# Design review: a nanobody against a barstar domain protein

The target is a barstar (barnase inhibitor) domain-containing protein from Actinomycetes.

Target sequence: MPFPRPPIRSELPWLTSGPLWRIHVDGQEELDAFLHRWDYERVILEGSRMTTRASAHAHLHEVFDLAAWAGPNWDAFNDAFGHWVTQHDGIRLAVIWRDLDIAAAAAPASTAEMVWGLLECKVGDMPTLNPRNTAEITMDLFVVGDGDDFDRPT

Starting nanobody: QVQLQESGGGLVQAGGSLRLSCTTSGFTDDSAFVSWFRQAPGEEREFVGEIRYSGDRARYADSVKGRFTISRDNAKNTFYLQMNSLKTEDTAVYYCARRPASFWELFNPSANPWGQGTQVTVSS

Predicted starting complex, target first:
């Protein structure tokens, strides 16, 4: 049985930036309230802990409580995350990246790789055509920041 | 061309104070930030704090909140990191850098120049 897709745009009409939602810090309370109403499981990525490629992968594995033996690389993450998804079928997942600006300032290439890698995970779990009873999870990505190109409430 | 240069590092006893300077040039009055990072030997570079170039919107890492303060001088080309109640774990090379506020500029390496760094050593 499918679960309903949360109506992000209608409940948070000030968001226009998807599929990578760029949330201004002023919008965090409304985002938190929306995520609570729709029963999202929340995972927080702390950009201040992601200042190298190795530490970024270590932090990613940590927040998902993945096996400690997994190496700090995408192959290891994809393997472990695939298993994680089978244990969490049917949930709504919000990945909230705080302080991405710090990570990007310290390690721009590594941070860009992380953004692209997480976006690919989101696409990979979308049901392009899943014959329904095999929907895995709904995954939404949010980046919190304070720049002019981040969405904010009016 | 944006340039940043740190100065003011030195040796100080635990509990003491030190003020670092970051002299900037080439900022064109955008909404970018002057950010401070530090790196101890064998450790990763750690965010310390930042302030918008216009002098507002300061924020700090939890490890230094209440002890460190960032300010801008009246000439608007020098930023200070005032470090109080220093601890031995504050020993590091301190860097100042430009951080763009725009999301897409975050990933442009030429938008993120770094200074050369200044050594701070806190003895017990």
């Amino acid at each position: 049985m499918p679960f309903p897709r949360p109506p992000i745009r209608s409940e948070l009409p000030w968001l226009t930036s998807g599929p990578l939602w760029r949330i201004h810090v002023d919008g965090q309370e409304e985002l938190d309230a929306f995520l609570h109403r729709w029963d999202y499981e929340r995972v927080i990525l702390e950009g201040s802990r992601m200042t190298t490629r190795a530490s970024a992968h270590a932090h990613l594995h940590e927040v998902f409580d993945l096996a400690a033996w997994a190496g700090p690389n995408w192959d290891a993450f994809n393997d472990a995350f695939g298993h994680w998804v089978t244990q969490h079928d049917g949930i709504r997942l919000a990945v909230i990246w705080r302080d991405l600006d710090i990570a990007a300032a310290a390690a721009p290439a590594s941070t860009a790789e992380m953004v692209w890698g997480l976006l690919e995970c989101k696409v990979g779990d979308m049901p392009t055509l899943n014959p329904r009873n095999t929907a895995e999870i709904t995954m939404d990505l949010f980046v919190v920041g304070d720049g002019d190109d981040f969405d904010r409430p009016t | 061309q944006v340039q940043l240069q740190e100065s003011g590092g030195g040796l100080v006893q635990a509990g003491g104070s030190l003020r670092l300077s970051c002299t900037t040039s080439g900022f064109t009055d955008d909404s970018a930030f002057v950010s401070w990072f530090r790196q101890a030997p064998g450790e990763e570079r750690e965010f310390v704090g930042e302030i918008r170039y216009s002098g507002d919107r300061a924020r700090y890492a939890d490890s230094v909140k209440g002890r460190f303060t960032i300010s801008r001088d009246n000439a608007k080309n020098t930023f200070y990191l005032q470090m109080n109640s220093l601890k031995t774990e504050d020993t590091a090379v301190y860097y100042c850098a430009r951080r763009p506020a725009s999301f897409w500029e975050l990933f442009n390496p030429s938008a993120n120049p770094w200074g050369q760094g200044t050594q701070v050593t806190v003895s017990s």

Every structure and effect described here is a computed prediction, not a measurement.

## The CDR3 phenylalanines

Step 1 combines R59K in CDR2 with R99Q and F103I in CDR3. Both arginines form salt bridges with target Asp101, Arg59 also pairs with target Asp99, and Phe103 nestles among target Leu20, Arg22, Leu100, Val143 and Phe150. From what the model says, the trio likely diminishes binding. No reliable pose emerges. Lost charge pairing or lost aromatic packing could be responsible.

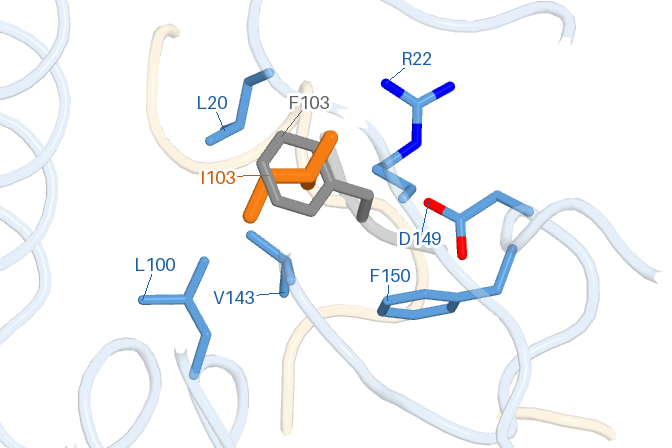
F103I beside target Leu20, Arg22, Leu100, Val143 and Phe150, with the old side chain gray, the new one orange and target residues blue. In every panel, a dashed line is a polar contact in that particular model; the text goes by what most predictions agree on, which may be fewer bonds.

Step 2 tries S102N and F103R. Binder Ser102 hydrogen-bonds to target Asp149, as does the backbone of Phe103. The variant is predicted to bind worse than the incumbent, still the starting design. Its placement is uncertain. Arginine probably suits the largely nonpolar pocket poorly, though the asparagine may contribute.

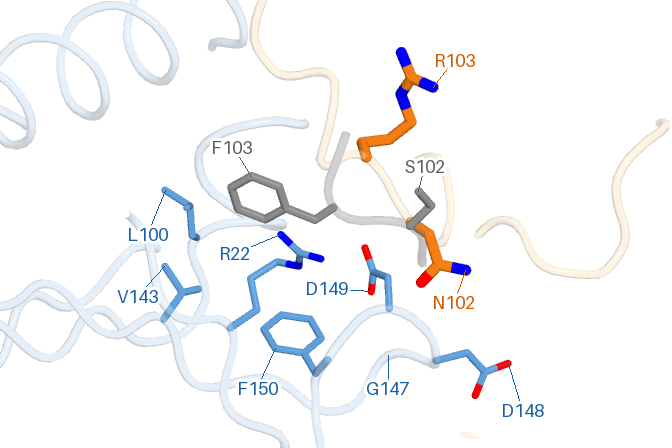
F103R and S102N with target Arg22, Leu100, Val143, Asp149 and Phe150.

Step 3 makes F107R alone, replacing a CDR3 ring that lies against target Leu100, Ala104, Thr111 and Ala112. This is expected to lower affinity. The model settles on no clear pose, plausibly because this patch offers nothing to balance a buried charge.

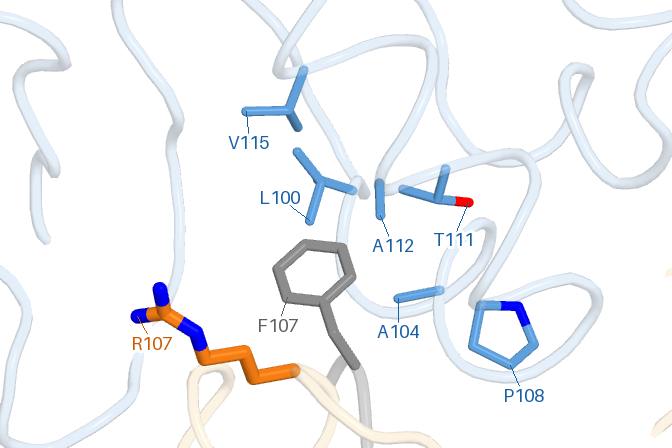
F107R laid onto the earlier design's pose, near target Leu100, Ala104, Thr111 and Ala112.

## Around target Asp101 and Ala105

Step 4 introduces E50D in CDR2, where Glu50 sits near the like charge of target Asp101. The predicted effect is that binding gets stronger, and the variant becomes the incumbent. Binder Asp50 makes no consistent target contact, so the shorter side chain may ease repulsion.

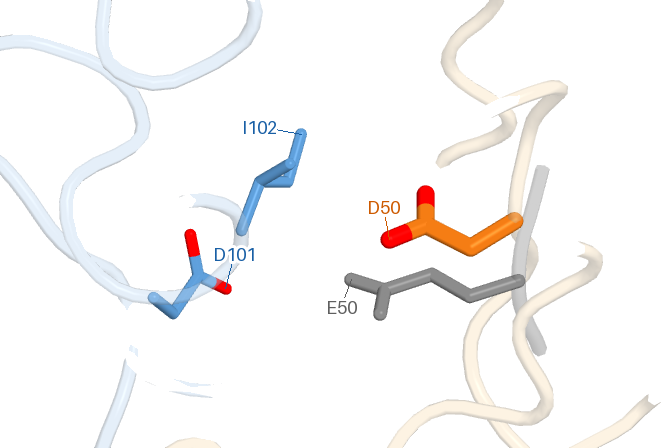
E50D near target Asp101 and Ile102.

Step 5 makes S102T, L106I and N112W in CDR3. Ser102 bonds to target Asp149, Leu106 rests on target Asp101 and Ala104, and Asn112 has no regular partner. Relative to the incumbent, the model rates this a better binder, and all three carry forward. Thr102 leans on target Asp149, Ile106 keeps leucine's partners, and Trp112 reaches target Ala105. Elsewhere, binder Arg57 pairs with target Asp99, binder Pro109 meets target Pro108, and binder Asp50 is back near target Asp101. Added nonpolar contact may explain the gain, but no replacement is isolated.

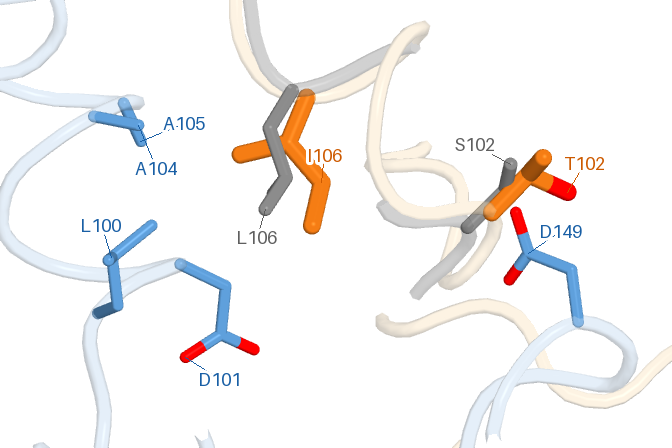
L106I and S102T with target Leu100, Asp101, Ala104, Ala105 and Asp149.

## The CDR2 arginines and neighboring nonpolar patches

Step 6 joins R52K and R57N in CDR2 with W112L. The arginines pair with target Asp146 and Asp99 respectively, while the tryptophan covers target Ala105. By the model's account, the set likely diminishes binding greatly. No dependable pose results, and weakening both salt bridges together is one plausible cause.

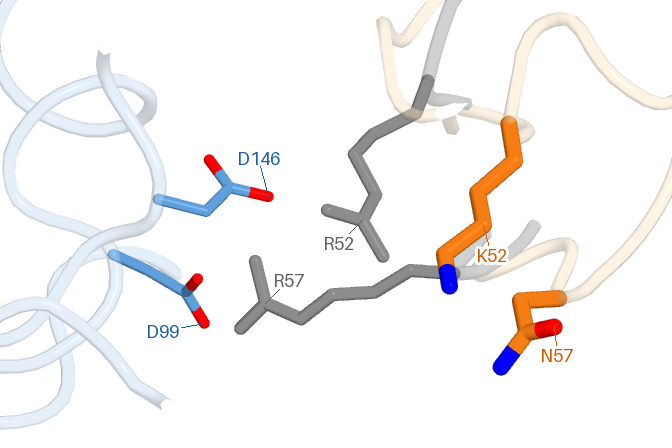
R57N and R52K with target Asp99 and Asp146.

Step 7 tests F107D, where the ring touches target Leu100, Ala104, Pro108, Thr111 and Ala112. This variant is modelled to bind worse. Asp107 holds no lasting contact, and the bridge from binder Arg57 to target Asp99 disappears. With either charge disfavored here, the patch appears to want a nonpolar partner.

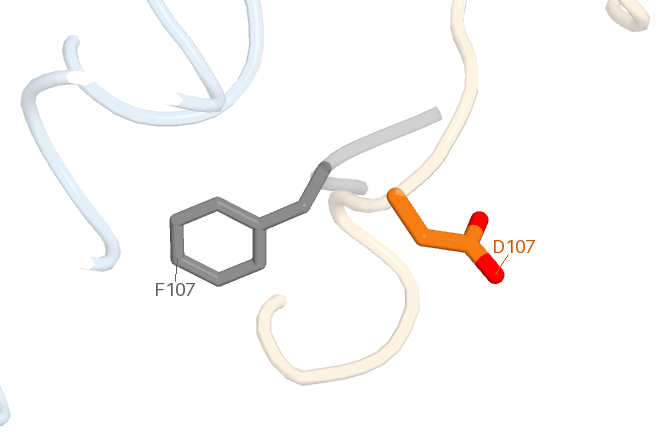
F107D with the old binder laid onto the new pose and no target residue close enough to draw.

Step 8 pairs R59Y with T102W. Arg59 bridges target Asp99 and Asp101 and lies against target Ile102, while Thr102 contacts target Asp149. The pair is expected to lower affinity sharply. The complex cannot be placed with confidence. Tyrosine lacks the charge those aspartates probably favor, and tryptophan's bulk may add to the cost.

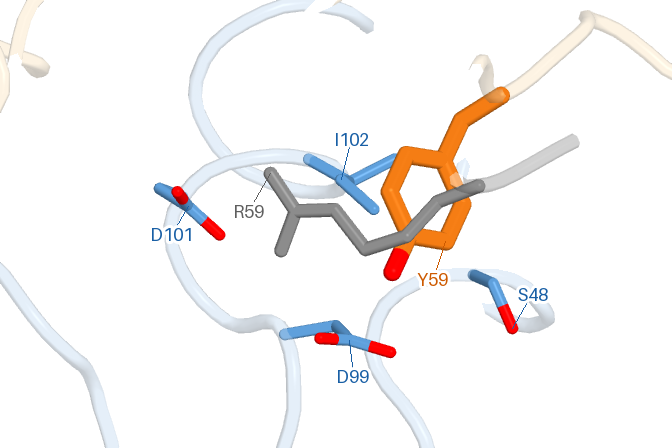
R59Y with target Ser48, Asp99, Asp101 and Ile102.

Step 9 replaces the same bridging arginine through R59I and adds P109M, at the CDR3 proline touching target Pro108. The computed effect is that binding gets much weaker. There is no trustworthy pose to inspect. Losing the salt bridges could explain it, as could loosening the loop by removing proline.

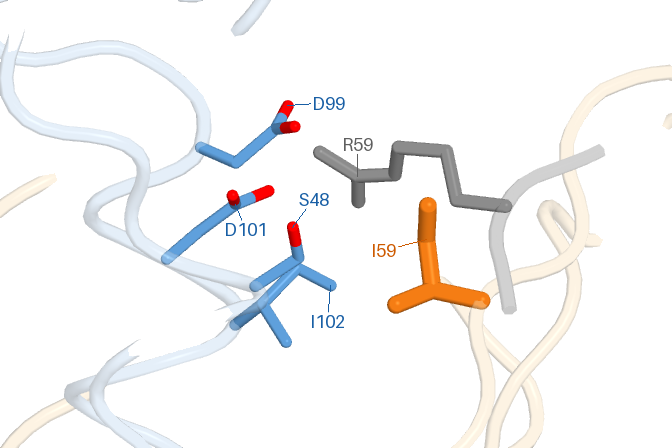
R59I with target Ser48, Asp99, Asp101 and Ile102.

Step 10 combines F103Y and P109R. Phe103 occupies the pocket around target Leu20, Val143 and Phe150, and Pro109 sits against target Pro108. Relative to the incumbent, the result is a far poorer binder in the prediction. Its contacts are unresolved. Both replacements bring polar groups to nonpolar surfaces, so either may be at fault.

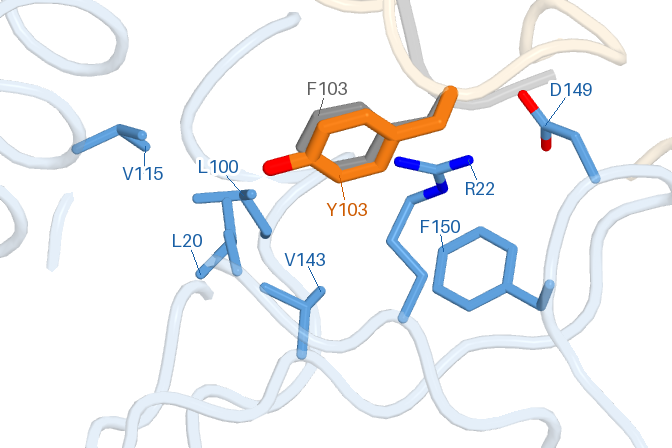
F103Y among target Leu20, Arg22, Leu100, Val143 and Phe150.

## CDR3 and the target's Asp146 to Phe150 loop

Step 11 makes R99N and W104G in CDR3. Arg99 lies against target Asp101 and forms a salt bridge with it, whereas Trp104 only grazes target Arg22 and Asp149. From what the model says, the pair likely enhances binding greatly, and it joins the incumbent. Asn99 hydrogen-bonds to target Asp101, and the Gly104 backbone bonds to target Asp149. Binder Ala101 gains contact with target Asp146 and a backbone-to-backbone hydrogen bond with target Gly147, while binder Ile106 reaches target Leu100. Shedding bulk seems to let CDR3 settle closer.

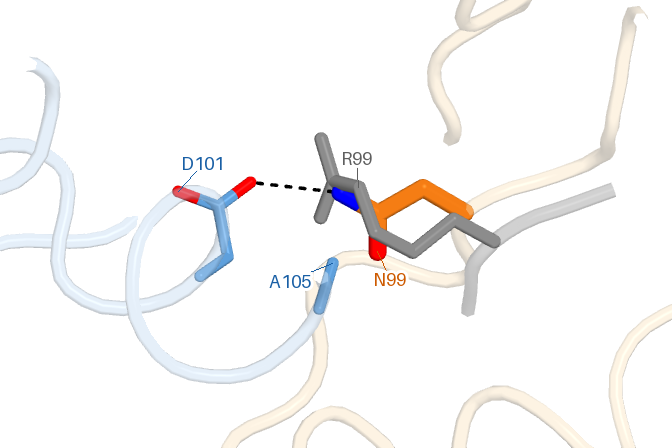
R99N with target Asp101 and Ala105.

Step 12 tries R57K, N99H and T102Y. Arg57 now bridges target Asp99 and Asp146, Asn99 bonds to target Asp101, and Thr102 rests on target Gly147 and Asp149. The variant is predicted to bind worse. Lys57 keeps only the bridge to target Asp146, His99 touches target Asp101 without the hydrogen bond, and Tyr102 lies on target Asp148 and Asp149. Binder Ala101 also loses its backbone bond. These polar losses probably add up.

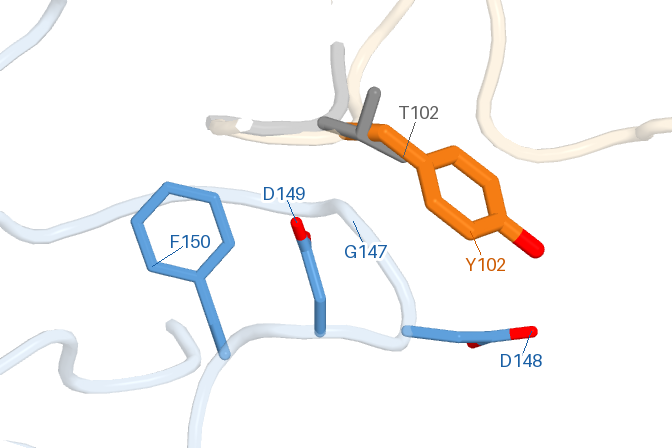
T102Y with target Gly147, Asp148, Asp149 and Phe150.

Step 13 applies G104W, I106L and S110D in CDR3. Gly104 bonds to target Asp149, Ile106 contacts target Leu100, Asp101 and Ala104, and Ser110 has no stable partner. The set is expected to lower affinity substantially. Trp104 merely brushes target Asp149, Leu106 misses target Ala104, and Asp110 remains unengaged. Renewed bulk at binder position 104 may disturb the loop's close fit.

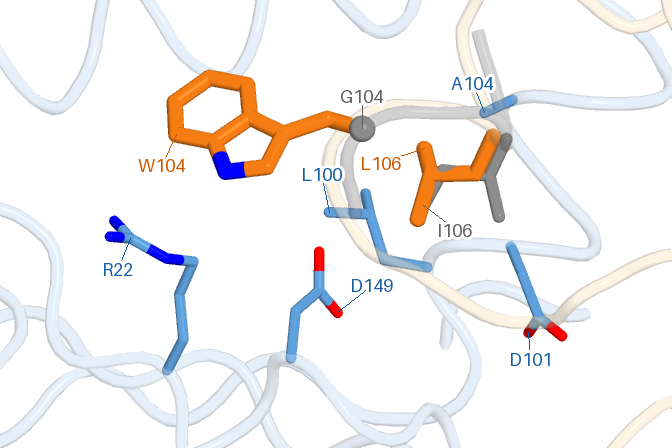
I106L and G104W with target Arg22, Leu100, Asp101, Ala104 and Asp149.

Step 14 brings together S31Q in CDR1, A101R and F107Y. Ser31 skims target Asp146 through Asp148, Ala101 engages target Asp146 and Gly147, and Phe107 covers its patch around target Leu100. The predicted effect is that binding gets much weaker. Arg101 forms salt bridges with target Asp101 and Asp146 but lacks the backbone bond, Tyr107 loses target Leu100, and Gln31 makes no persistent contact. New charge pairs apparently cannot make up for the lost fit.

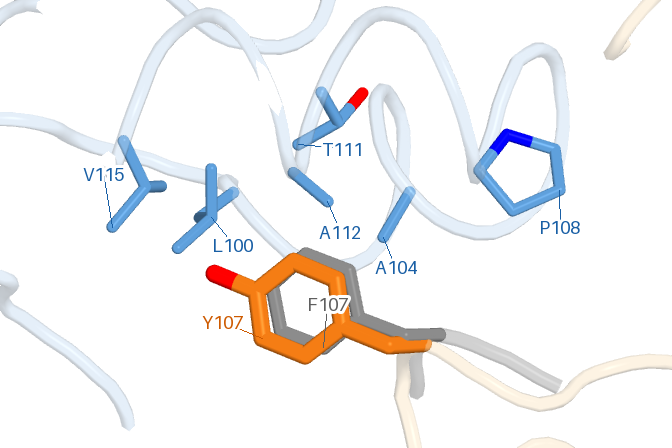
F107Y with target Leu100, Ala104, Pro108, Thr111 and Ala112.

## Salt bridges to target Asp99 and Asp146

Step 15 makes R57K, R59K and P109F. Between them the arginines pair with target Asp99, Asp101 and Asp146, and the proline touches target Ala105 and Pro108. Relative to the incumbent, this is modelled as a far poorer binder. No convincing pose appears. Since charge is conserved, arginine's reach and hydrogen-bonding geometry may matter, although the phenylalanine could also be responsible.

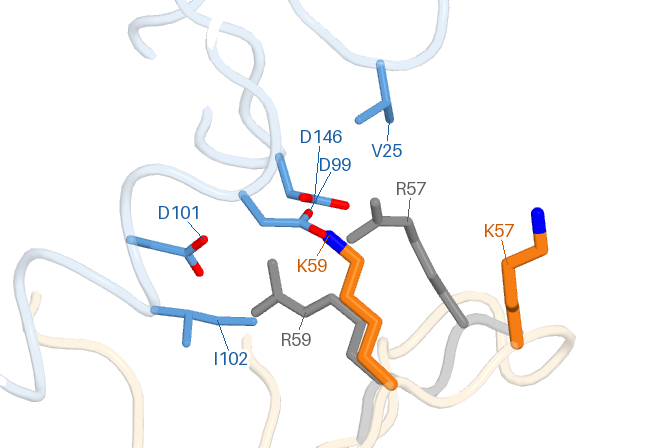
R59K and R57K laid onto the earlier design's pose, near target Asp99, Asp101, Ile102 and Asp146.

Step 16 tests R52W alone, at a residue whose partner is target Asp146. According to the model, it likely diminishes binding greatly. The binder has no well-defined placement, which suggests that the salt bridge is important, that the bulky ring does not fit, or both.

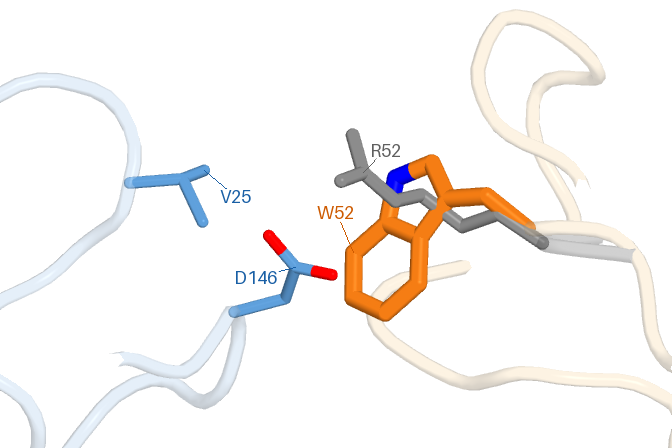
R52W with target Val25 and Asp146.

## The CDR3 backbone and its flanking side chains

Step 17 makes G104L, where glycine's backbone bonds to target Asp149. This variant is predicted to bind far worse. Leu104 keeps that bond, so its own contacts do not explain the drop. Binder Phe33 and Ala101 lose touch with target Asp146 and framework contacts rearrange, hinting that a large side chain here shifts how the nanobody sits.

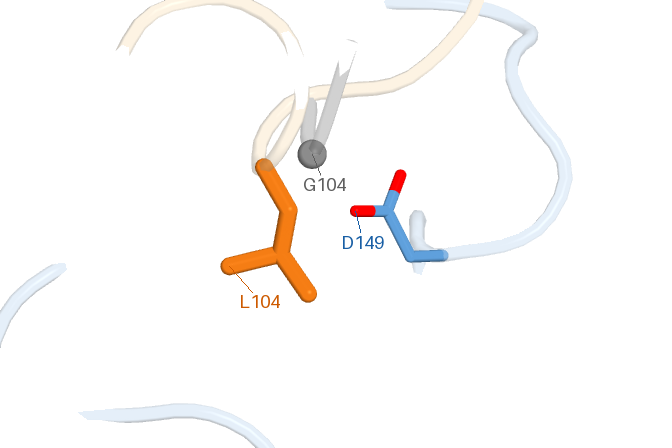
G104L with target Asp149.

Step 18 combines A101S, T102S and I106L. Ala101 and Thr102 line target Asp146, Gly147 and Asp149, while Ile106 meets target Leu100, Asp101 and Ala104. These replacements are expected to lower affinity sharply. Ser101 keeps the backbone bond but leaves target Asp146, Ser102 makes only glancing contacts, and Leu106 loses target Ala104. Binder Phe103 also parts from target Leu100 and Val143. Small packing changes seem to spread into the pocket.

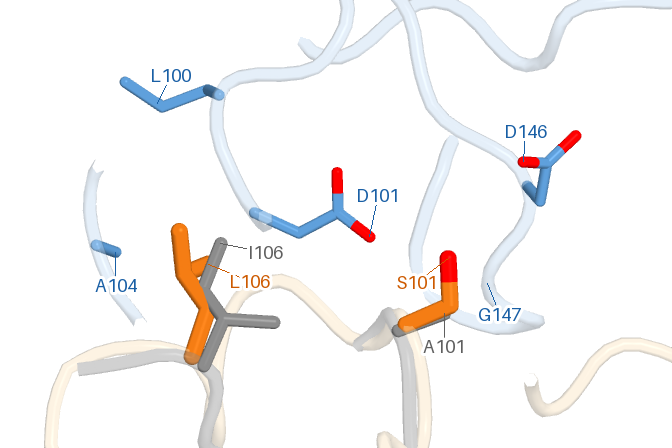
I106L and A101S with target Leu100, Asp101, Ala104, Asp146 and Gly147.

## The whole interface

The best design overall comes from step 11 and carries E50D, R99N, S102T, W104G, L106I and N112W. It is predicted to bind far better than the start, with a confidently modelled interface.

Final nanobody: QVQLQESGGGLVQAGGSLRLSCTTSGFTDDSAFVSWFRQAPGEEREFVGDIRYSGDRARYADSVKGRFTISRDNAKNTFYLQMNSLKTEDTAVYYCARNPATFGEIFNPSAWPWGQGTQVTVSS

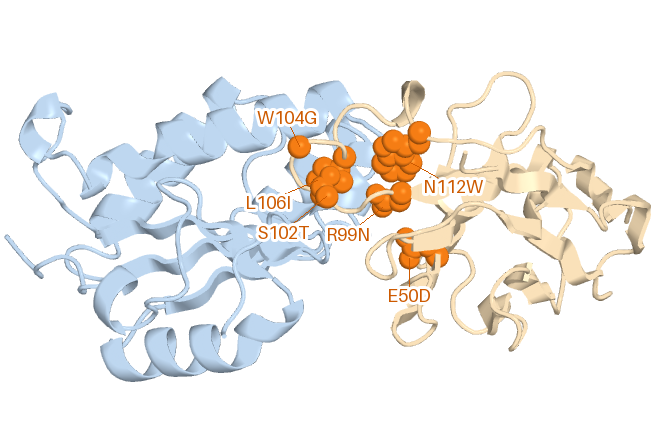
The final complex, with the target pale blue, the binder pale orange and side chains that differ from the start as orange spheres.

The predictions favor arginines at binder positions 52, 57 and 59, facing target Asp99, Asp101 and Asp146. They also favor nonpolar anchors: binder Phe103 in the pocket around target Leu20, Val143 and Phe150, and binder Phe107 against target Leu100, Ala104, Thr111 and Ala112. Of these binder positions, only 52 and 107 are tested singly.

Elsewhere in CDR3, the preference is for a close fit. Binder Ala101, Thr102 and especially Gly104 follow the target's acidic loop, while binder Asn99 hydrogen-bonds to target Asp101. Binder Ile106, Pro109 and Trp112 supply nonpolar packing, though their support comes from combined replacements.

The predictions argue against a charge at binder position 107, a large side chain at 104, and giving up the CDR2 arginines. Less certainly, they discourage polar or smaller substitutes for binder Phe103, and new salt bridges that come at the cost of backbone hydrogen bonds and snug packing.